Editing a nanobody against a Bradyrhizobium protein

The target is a ketopantoate reductase C-terminal domain-containing protein from an unclassified Bradyrhizobium.

Target sequence: TANIDGVQWGKLIVNLNNALNALSNIPLRQQLAQRGWRQLFADQMAEGLAAVRAEGIAPVSPTPLPSSWMPHLLRLPDTLFGMLLGRTMKIDPEARSSMWEDLQRRRRTEIDYLQGVITAIADRRGLEAPLSRRIIALIRKAEADGKGSPGLTPEQIRAASS

Starting nanobody, numbered sequentially along the chain: QVQLVESGGGLVQPRGSLRLSCAASGFTVDDADMSWYRQAPGKEREMVSTIIAFDGSINYSDSVKGRFTISRDNAKNTVYLHMNSLKPEDTAVYYCNAEVGYSSPWGQGTQVTVSS

Folding the sequences together gives this model.
């Protein structure tokens, strides 16, 4: 029950990167190699964790460390991150998120079931989720434009109006 | 084997105080994100307070800020919830939770009842 819910929510937290990868138009391995992208992912995780806990859910970390550690590890400089995690992460160099595939194939993405869940909780609990809202807006625009991934940089995502 | 045992619940008068304890075994409390949650009858479980493994930072729900204090005692491997200025609305089963790697075990809970 609670452990099962925690596992699903822990997976949701990690999967929040799917939208960032979709907006980036670069493979996941390349995305995670860049601190700017990892900092965005860390900020997104922090918003997600705060929302999930506010909803009464204790997420289950999919790693050997507690959930709160991952945002801090993601924010490390590229050299330290690479030394710590990079050699153990065997990611296909060409792998991209399923949400990126959805954009390329002009399909509706699952943004409502990812970042949308975070913003729904935030609305009910009186929390702020500005990055989640911005990412939703950017994904919705990409869906509407029908031109695949917009190929944004982390700086462009941070500067975008929602 | 990871276990969490809550204690310290009971019946208390309004504006009274209570200290809950969560004794942990199978892991060290400063290696986990330790939380208190509560669930009142007919309501959804809600977060009360969390103390983060990484840097010891603490969060409280708005409903308990200024009245409740979370702390941990590494020597006793125990987390506390110090509850002051108690209100009937604080009546609930209080649960200790530990977010460790790959799992987030729960205690069985301890009842706190604030008489009206």
């Amino acid at each position: 029950t609670a452990n099962i819910d925690g596992v699903q929510w822990g997976k949701l937290i990690v999967n929040l990167n799917n939208a960032l990868n979709a907006l980036s138009n670069i493979p996941l391995r390349q995305q995670l190699a860049q601190r700017g992208w990892r900092q965005l992912f860390a900020d997104q995780m922090a918003e997600g964790l705060a929302a999930v806990r506010a909803e009464g859910i204790a997420p289950v970390s999919p790693t050997p460390l507690p959930s709160s550690w991952m945002p801090h590890l993601l924010r490390l400089p590229d050299t330290l991150f690479g030394m710590l995690l990079g050699r153990t992460m065997k990611i296909d160099p060409e792998a991209r998120s399923s949400m990126w595939e959805d954009l390329q194939r002009r399909r509706r993405t699952e943004i409502d079931y990812l970042q949308g869940v975070i913003t729904a909780i935030a609305d009910r609990r009186g929390l702020e989720a500005p990055l989640s809202r911005r990412i939703i807006a950017l994904i919705r625009k990409a869906e509407a434009d029908g031109k695949g991934s917009p190929g944004l940089t982390p700086e462009q995502i941070r500067a975008a109006s929602s | 084997q990871v276990q969490l045992v809550e204690s310290g619940g009971g019946l208390v008068q309004p504006r009274g105080s209570l200290r809950l304890s969560c004794a942990a075994s199978g892991f060290t409390v400063d290696d986990a994100d330790m939380s208190w949650y509560r669930q009142a009858p007919g309501k959804e479980r809600e977060m009360v307070s969390t103390i983060i493994a990484f840097d010891g930072s603490i969060n409280y729900s708005d409903s308990v800020k200024g009245r409740f204090t979370i702390s941990r005692d590494n020597a006793k491997n125990t987390v506390y919830l110090h509850m002051n200025s108690l209100k009937p609305e604080d009546t609930a089963v209080y649960y200790c939770n530990a977010e460790v790697g790959y799992s987030s075990p729960w205690g069985q809970g301890t009842q706190v009842t604030v008489s009206s």

Every structure and every effect on binding described here comes from computation rather than experiment.

Step 1. Should the binder edits D33->T + F54->T be a worry or a welcome change?

Result: A worry; binding is predicted to worsen greatly. Binder D33, in CDR1, gives up a salt bridge to target R53 and hydrogen bonds to S68, while the loss of F54, in CDR2, removes packing against target W69 and H72. The nanobody docks differently, with T33 against target P62 and T54 against target T63 and P64. Threonine offers neither the charge nor the ring, though the two losses cannot be weighed separately. The starting design remains the parent sequence, the best so far, on which the next edit is made.

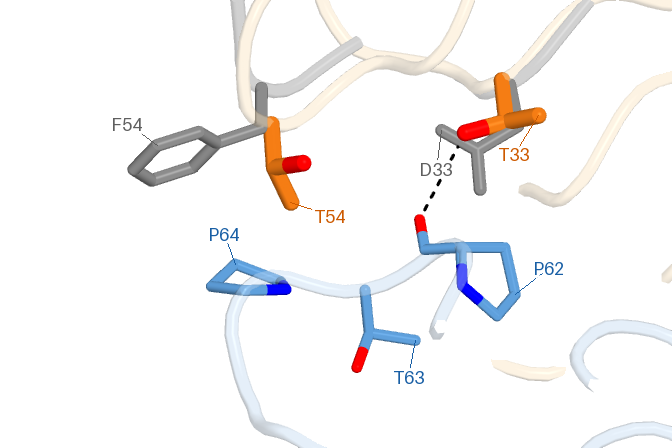
D33->T + F54->T near target P62, T63 and P64, with the old binder laid onto the new pose, old side chains gray, new ones orange and target residues blue. Throughout, dashed lines are the polar contacts of just the one model drawn; a bond that most other predictions lack is treated as absent in the text.

Step 2. Would A32->W take this binder backward or forward?

Result: Backward; predicted binding worsens. In CDR1, alanine only grazes target P66, whereas tryptophan rests against it. However, neighboring binder D33 loses its hydrogen bond to the backbone of target S68, suggesting that the bulky ring disturbs more than it adds. The edit is dropped.

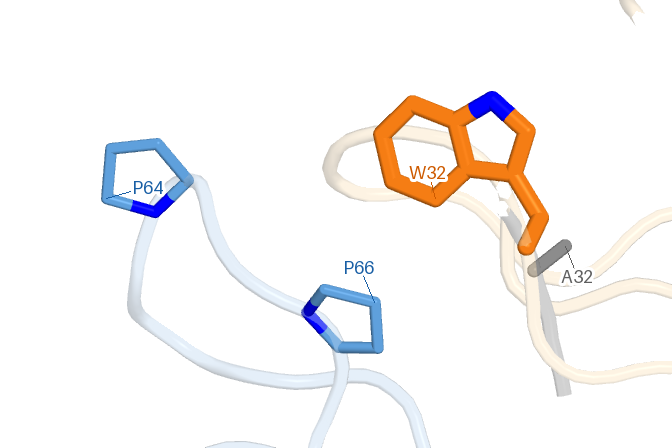
A32->W beside target P64 and P66.

Step 3. In what direction, if any, would V100->T move binding?

Result: Upward, by prediction. This CDR3 position has only glancing contact, with target S61 as valine and with P64 and P66 as threonine. A hydroxyl on a similarly sized side chain may suit a loosely packed spot, but the contacts do not explain the gain. T100 joins the parent sequence.

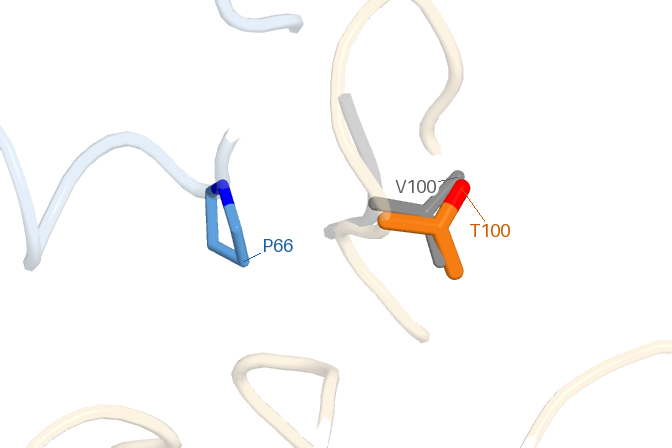
V100->T beside target P66.

Step 4. Is binding better after F54->N + S104->R, or not?

Result: Not; it is predicted to be far worse. Binder F54 lies against target W69 and H72, while S104, in CDR3, hydrogen-bonds to the backbone of target P59 and touches V60. The variant cannot be placed reliably, so its contacts are unknown. Lost aromatic packing, a long arginine crowding the target loop, or both could be responsible. Neither edit is kept.

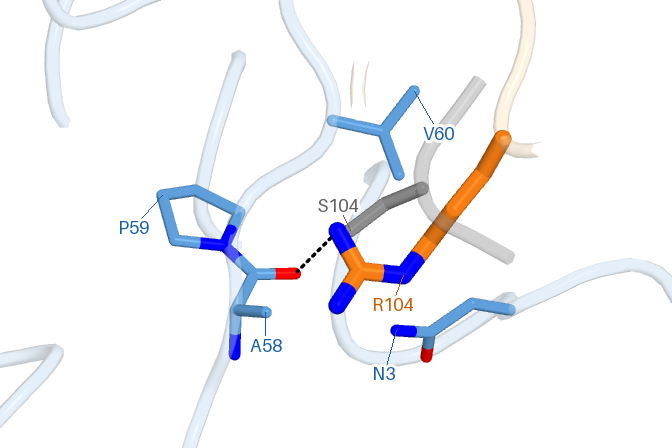
S104->R with target N3, A58, P59 and V60.

Step 5. Does E99->T weaken or strengthen binding?

Result: It sharply weakens modelled binding. Binder E99, in CDR3, forms a salt bridge with target R53, hydrogen-bonds to S67 and sits against P59. The shorter, neutral threonine merely brushes the target, and binder S104 also loses its bond to the target P59 backbone. Glutamate's reach and charge probably both matter, and E99 stays.

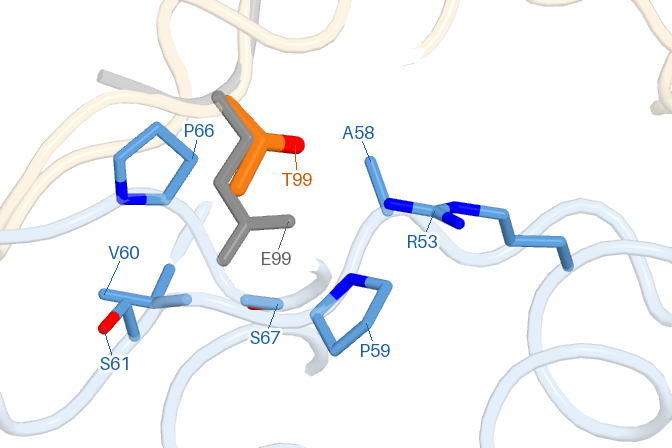
E99->T among target R53, A58 to S61, P66 and S67.

Step 6. Relative to the parent sequence, would D33->Y + Y102->D be expected to raise or lower binding?

Result: Lower it, and the expected drop is large. The pair removes the acid at binder 33 that meets target R53, along with the CDR3 tyrosine ring that covers target P62, T63 and P64. No dependable arrangement of the complex emerges. Either loss could be costly, and both edits are discarded.

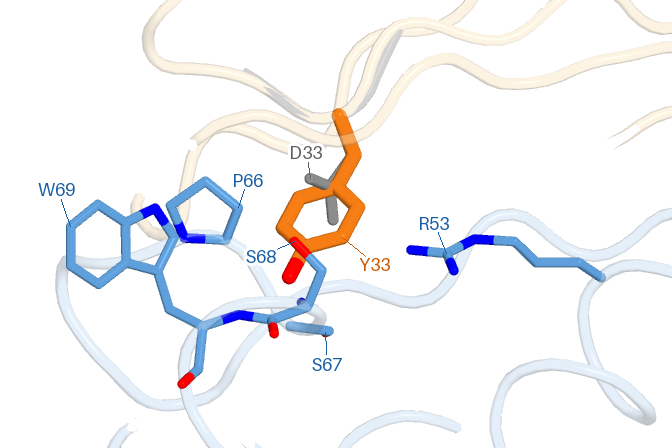
D33->Y, laid onto the earlier design's pose, near target R53 and P66 to W69.

Step 7. Is D33->N cause for concern or for optimism?

Result: Concern; binding is predicted to fall steeply. Asparagine has nearly aspartate's shape and could in principle still hydrogen-bond to target S68, but it cannot form the salt bridge with R53. The variant finds no convincing fit, which points to the negative charge as the important feature. D33 is retained.

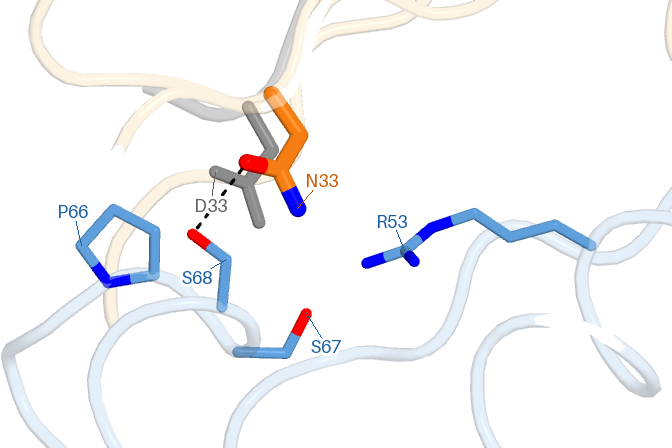
D33->N with target R53, P66, S67 and S68.

Step 8. Would N97->F be a setback or an advance?

Result: A large setback for computed binding. Binder N97, at the base of CDR3, rests against target A58. With phenylalanine there, the binder's placement becomes uncertain, perhaps because the ring is too big to fit beside the target loop. The parent sequence is unchanged.

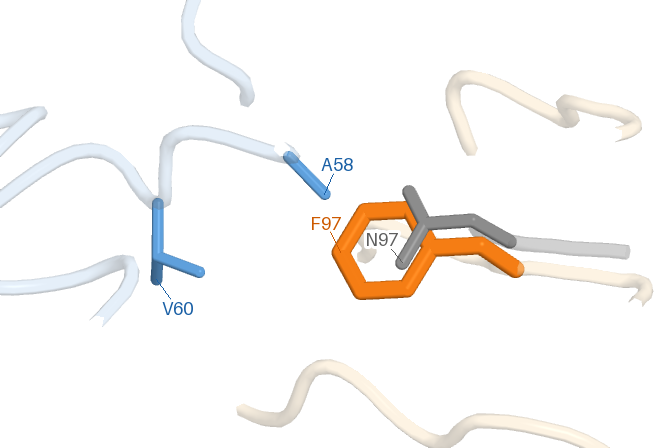
N97->F beside target A58 and V60.

Step 9. Which way, if any, would D33->H shift binding?

Result: Far downward in the prediction. Histidine is larger than aspartate and mostly neutral, so it is unlikely to replace the links to target R53 and S68, and no trustworthy pose is found. This again suggests that the position needs an acid, and D33 stays.

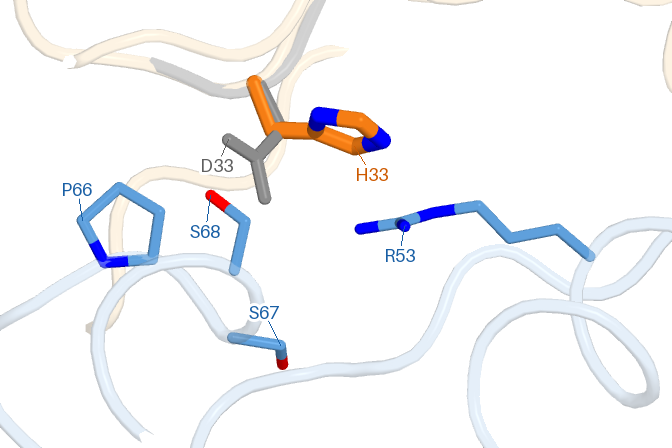
D33->H, laid onto the earlier design's pose, near target R53 and P66 to S68.

Step 10. Does G101->R + Y102->L improve binding, or not?

Result: It does not; predicted binding is much poorer. Binder G101 skims target S61 and T63 to P66. Binder Y102 makes backbone-to-backbone hydrogen bonds with target S61 and T63 and lies over P62 to P64. The variant has no reliable placement. Arginine may crowd this close approach, and leucine may cover the loop less well than a flat ring. Both edits are dropped.

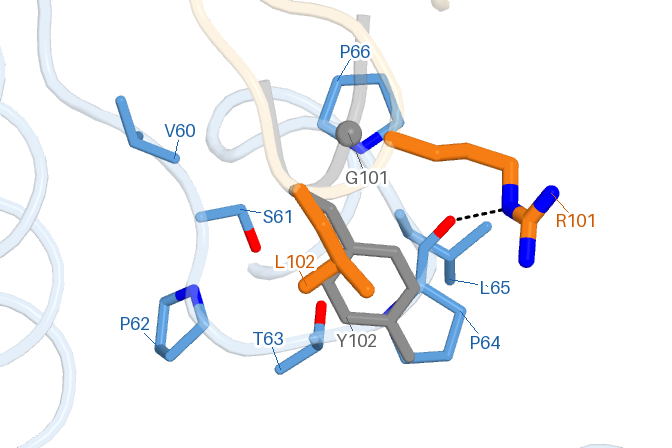
G101->R + Y102->L along target V60 to P66.

Step 11. Does I52->N strengthen or weaken binding?

Result: It strengthens predicted binding. Both side chains at this CDR2 position lean on target S68, and the differences appear nearby. Binder D33 gains packing against target S68 and a hydrogen bond to the S67 backbone, while binder A53 now meets target P66. The smaller, polar asparagine may let its neighbors settle closer. N52 is carried forward.

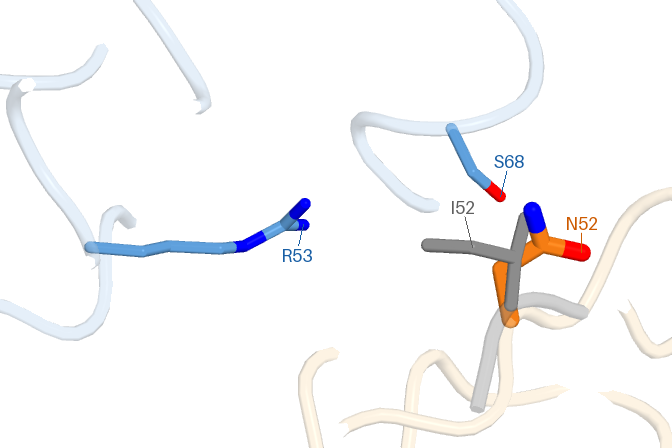
I52->N with target R53 and S68.

Step 12. Compared with the parent sequence, should V29->F + N59->P raise or lower binding?

Result: Raise it, according to the prediction. Binder position 29, in CDR1, has no lasting target contact before or after, and position 59, in CDR2, goes from none to a faint touch on target R53. Elsewhere, binder T50 now presses against target R53, binder N52 hydrogen-bonds to it, and binder D31 meets target W69. Binder D33 loses contact with target P66 and its bonds to the S67 and S68 backbone. The benefit seems indirect, perhaps through loop shape, and cannot be assigned to either edit. Both are kept.

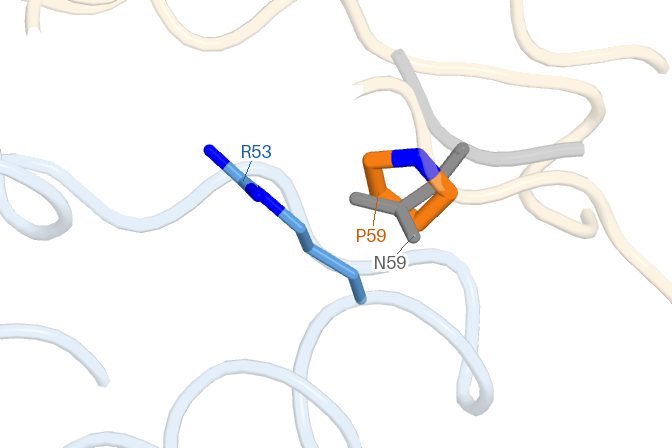
N59->P near target R53.

Step 13. Is T100->L + S104->N something to fear or to welcome?

Result: To fear; binding is predicted to be far weaker. Leucine at binder 100 makes the same marginal contacts as threonine. Asparagine at 104 keeps the bond to the target A58 backbone and the contact with V60, but loses the hydrogen bonds to target N3 and P59. Binder N97 also parts from target A58. Serine may fit this loop better, although leucine could share the blame. Neither edit is adopted.

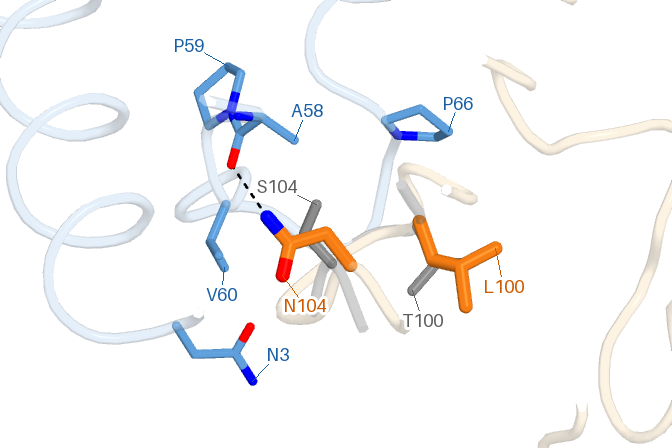
T100->L + S104->N with target N3, A58 to V60 and P66.

Step 14. Would Y102->G + S104->G move the binder forward or backward?

Result: A long way backward in modelled binding. Binder G102 keeps the backbone bonds to target S61 and T63 but loses the ring's packing on P62 to P64. Binder G104 loses the hydrogen bonds to target N3, A58 and P59. A new bond from binder E99 to the target S61 backbone does not compensate. Backbone pairing alone appears insufficient, and the glycines may also loosen CDR3. The parent sequence stands.

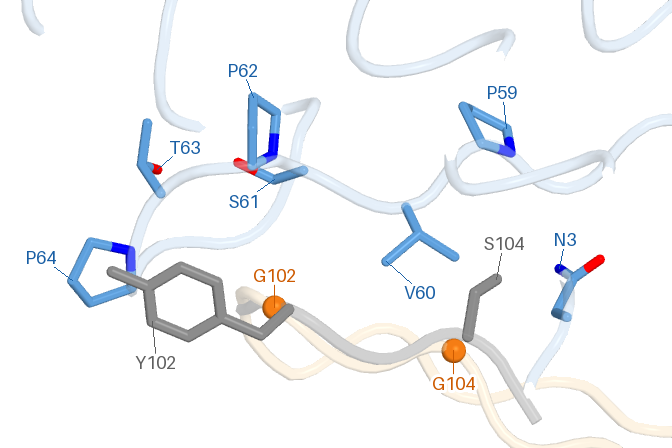
Y102->G + S104->G along target N3 and P59 to P64.

Step 15. In which direction, if either, does A53->S + T100->A move binding?

Result: Upward, as computed. At binder 53, in CDR2, serine turns a slight touch on target W69 into a hydrogen bond. Alanine at 100 grazes target S61, L65 and P66, just as threonine does. Binder E99 and S104 gain contact with target A58 as binder N97 loses it, and binder N52 leaves target S68. The new hydrogen bond is a plausible contributor, but neither edit is tested alone. Both are kept.

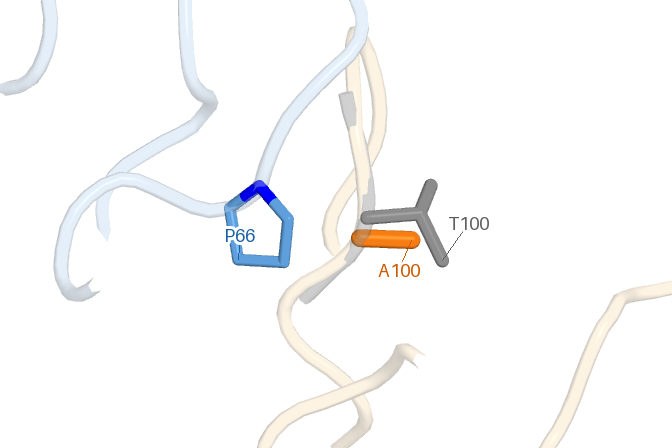
T100->A beside target P66.

The best design carries V29->F + I52->N + A53->S + N59->P + V100->A. It is predicted to bind far better than the start, and its interface is modelled with confidence.

Final sequence: QVQLVESGGGLVQPRGSLRLSCAASGFTFDDADMSWYRQAPGKEREMVSTINSFDGSIPYSDSVKGRFTISRDNAKNTVYLHMNSLKPEDTAVYYCNAEAGYSSPWGQGTQVTVSS

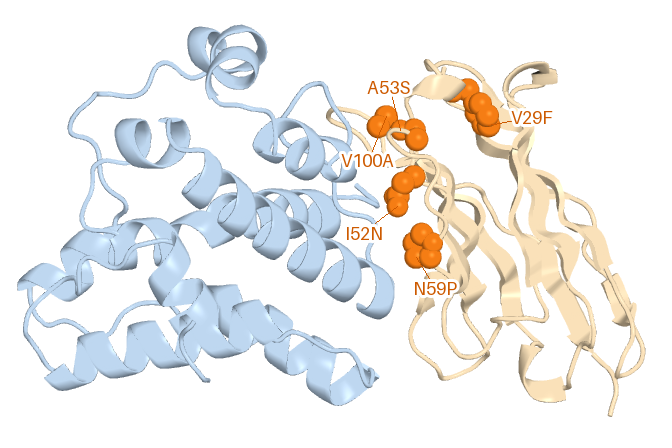
The whole final complex, with the target pale blue, the binder pale orange and side chains that differ from the start as orange spheres.

The predictions favor a binder that meets target R53 with two acids, D33 and E99, supported by M47, T50 and a polar N52. They favor aromatic rings at binder 102, over target P62 to P64, and at binder 54, against target W69 and H72, plus a small hydrogen-bonding serine at 104, although these three positions are changed only in paired edits. Binder framework residues Y37, R45 and W106, never edited, hold target G56 to A58.

Predicted gains come around this core, in designs with a small residue at binder 100, small polar ones at 52 and 53, and F29 together with P59. The changes to avoid are removing either acid, adding bulk at binder 32 or 97 and, less certainly, stripping the rings from 54 or 102 or replacing G101 or S104.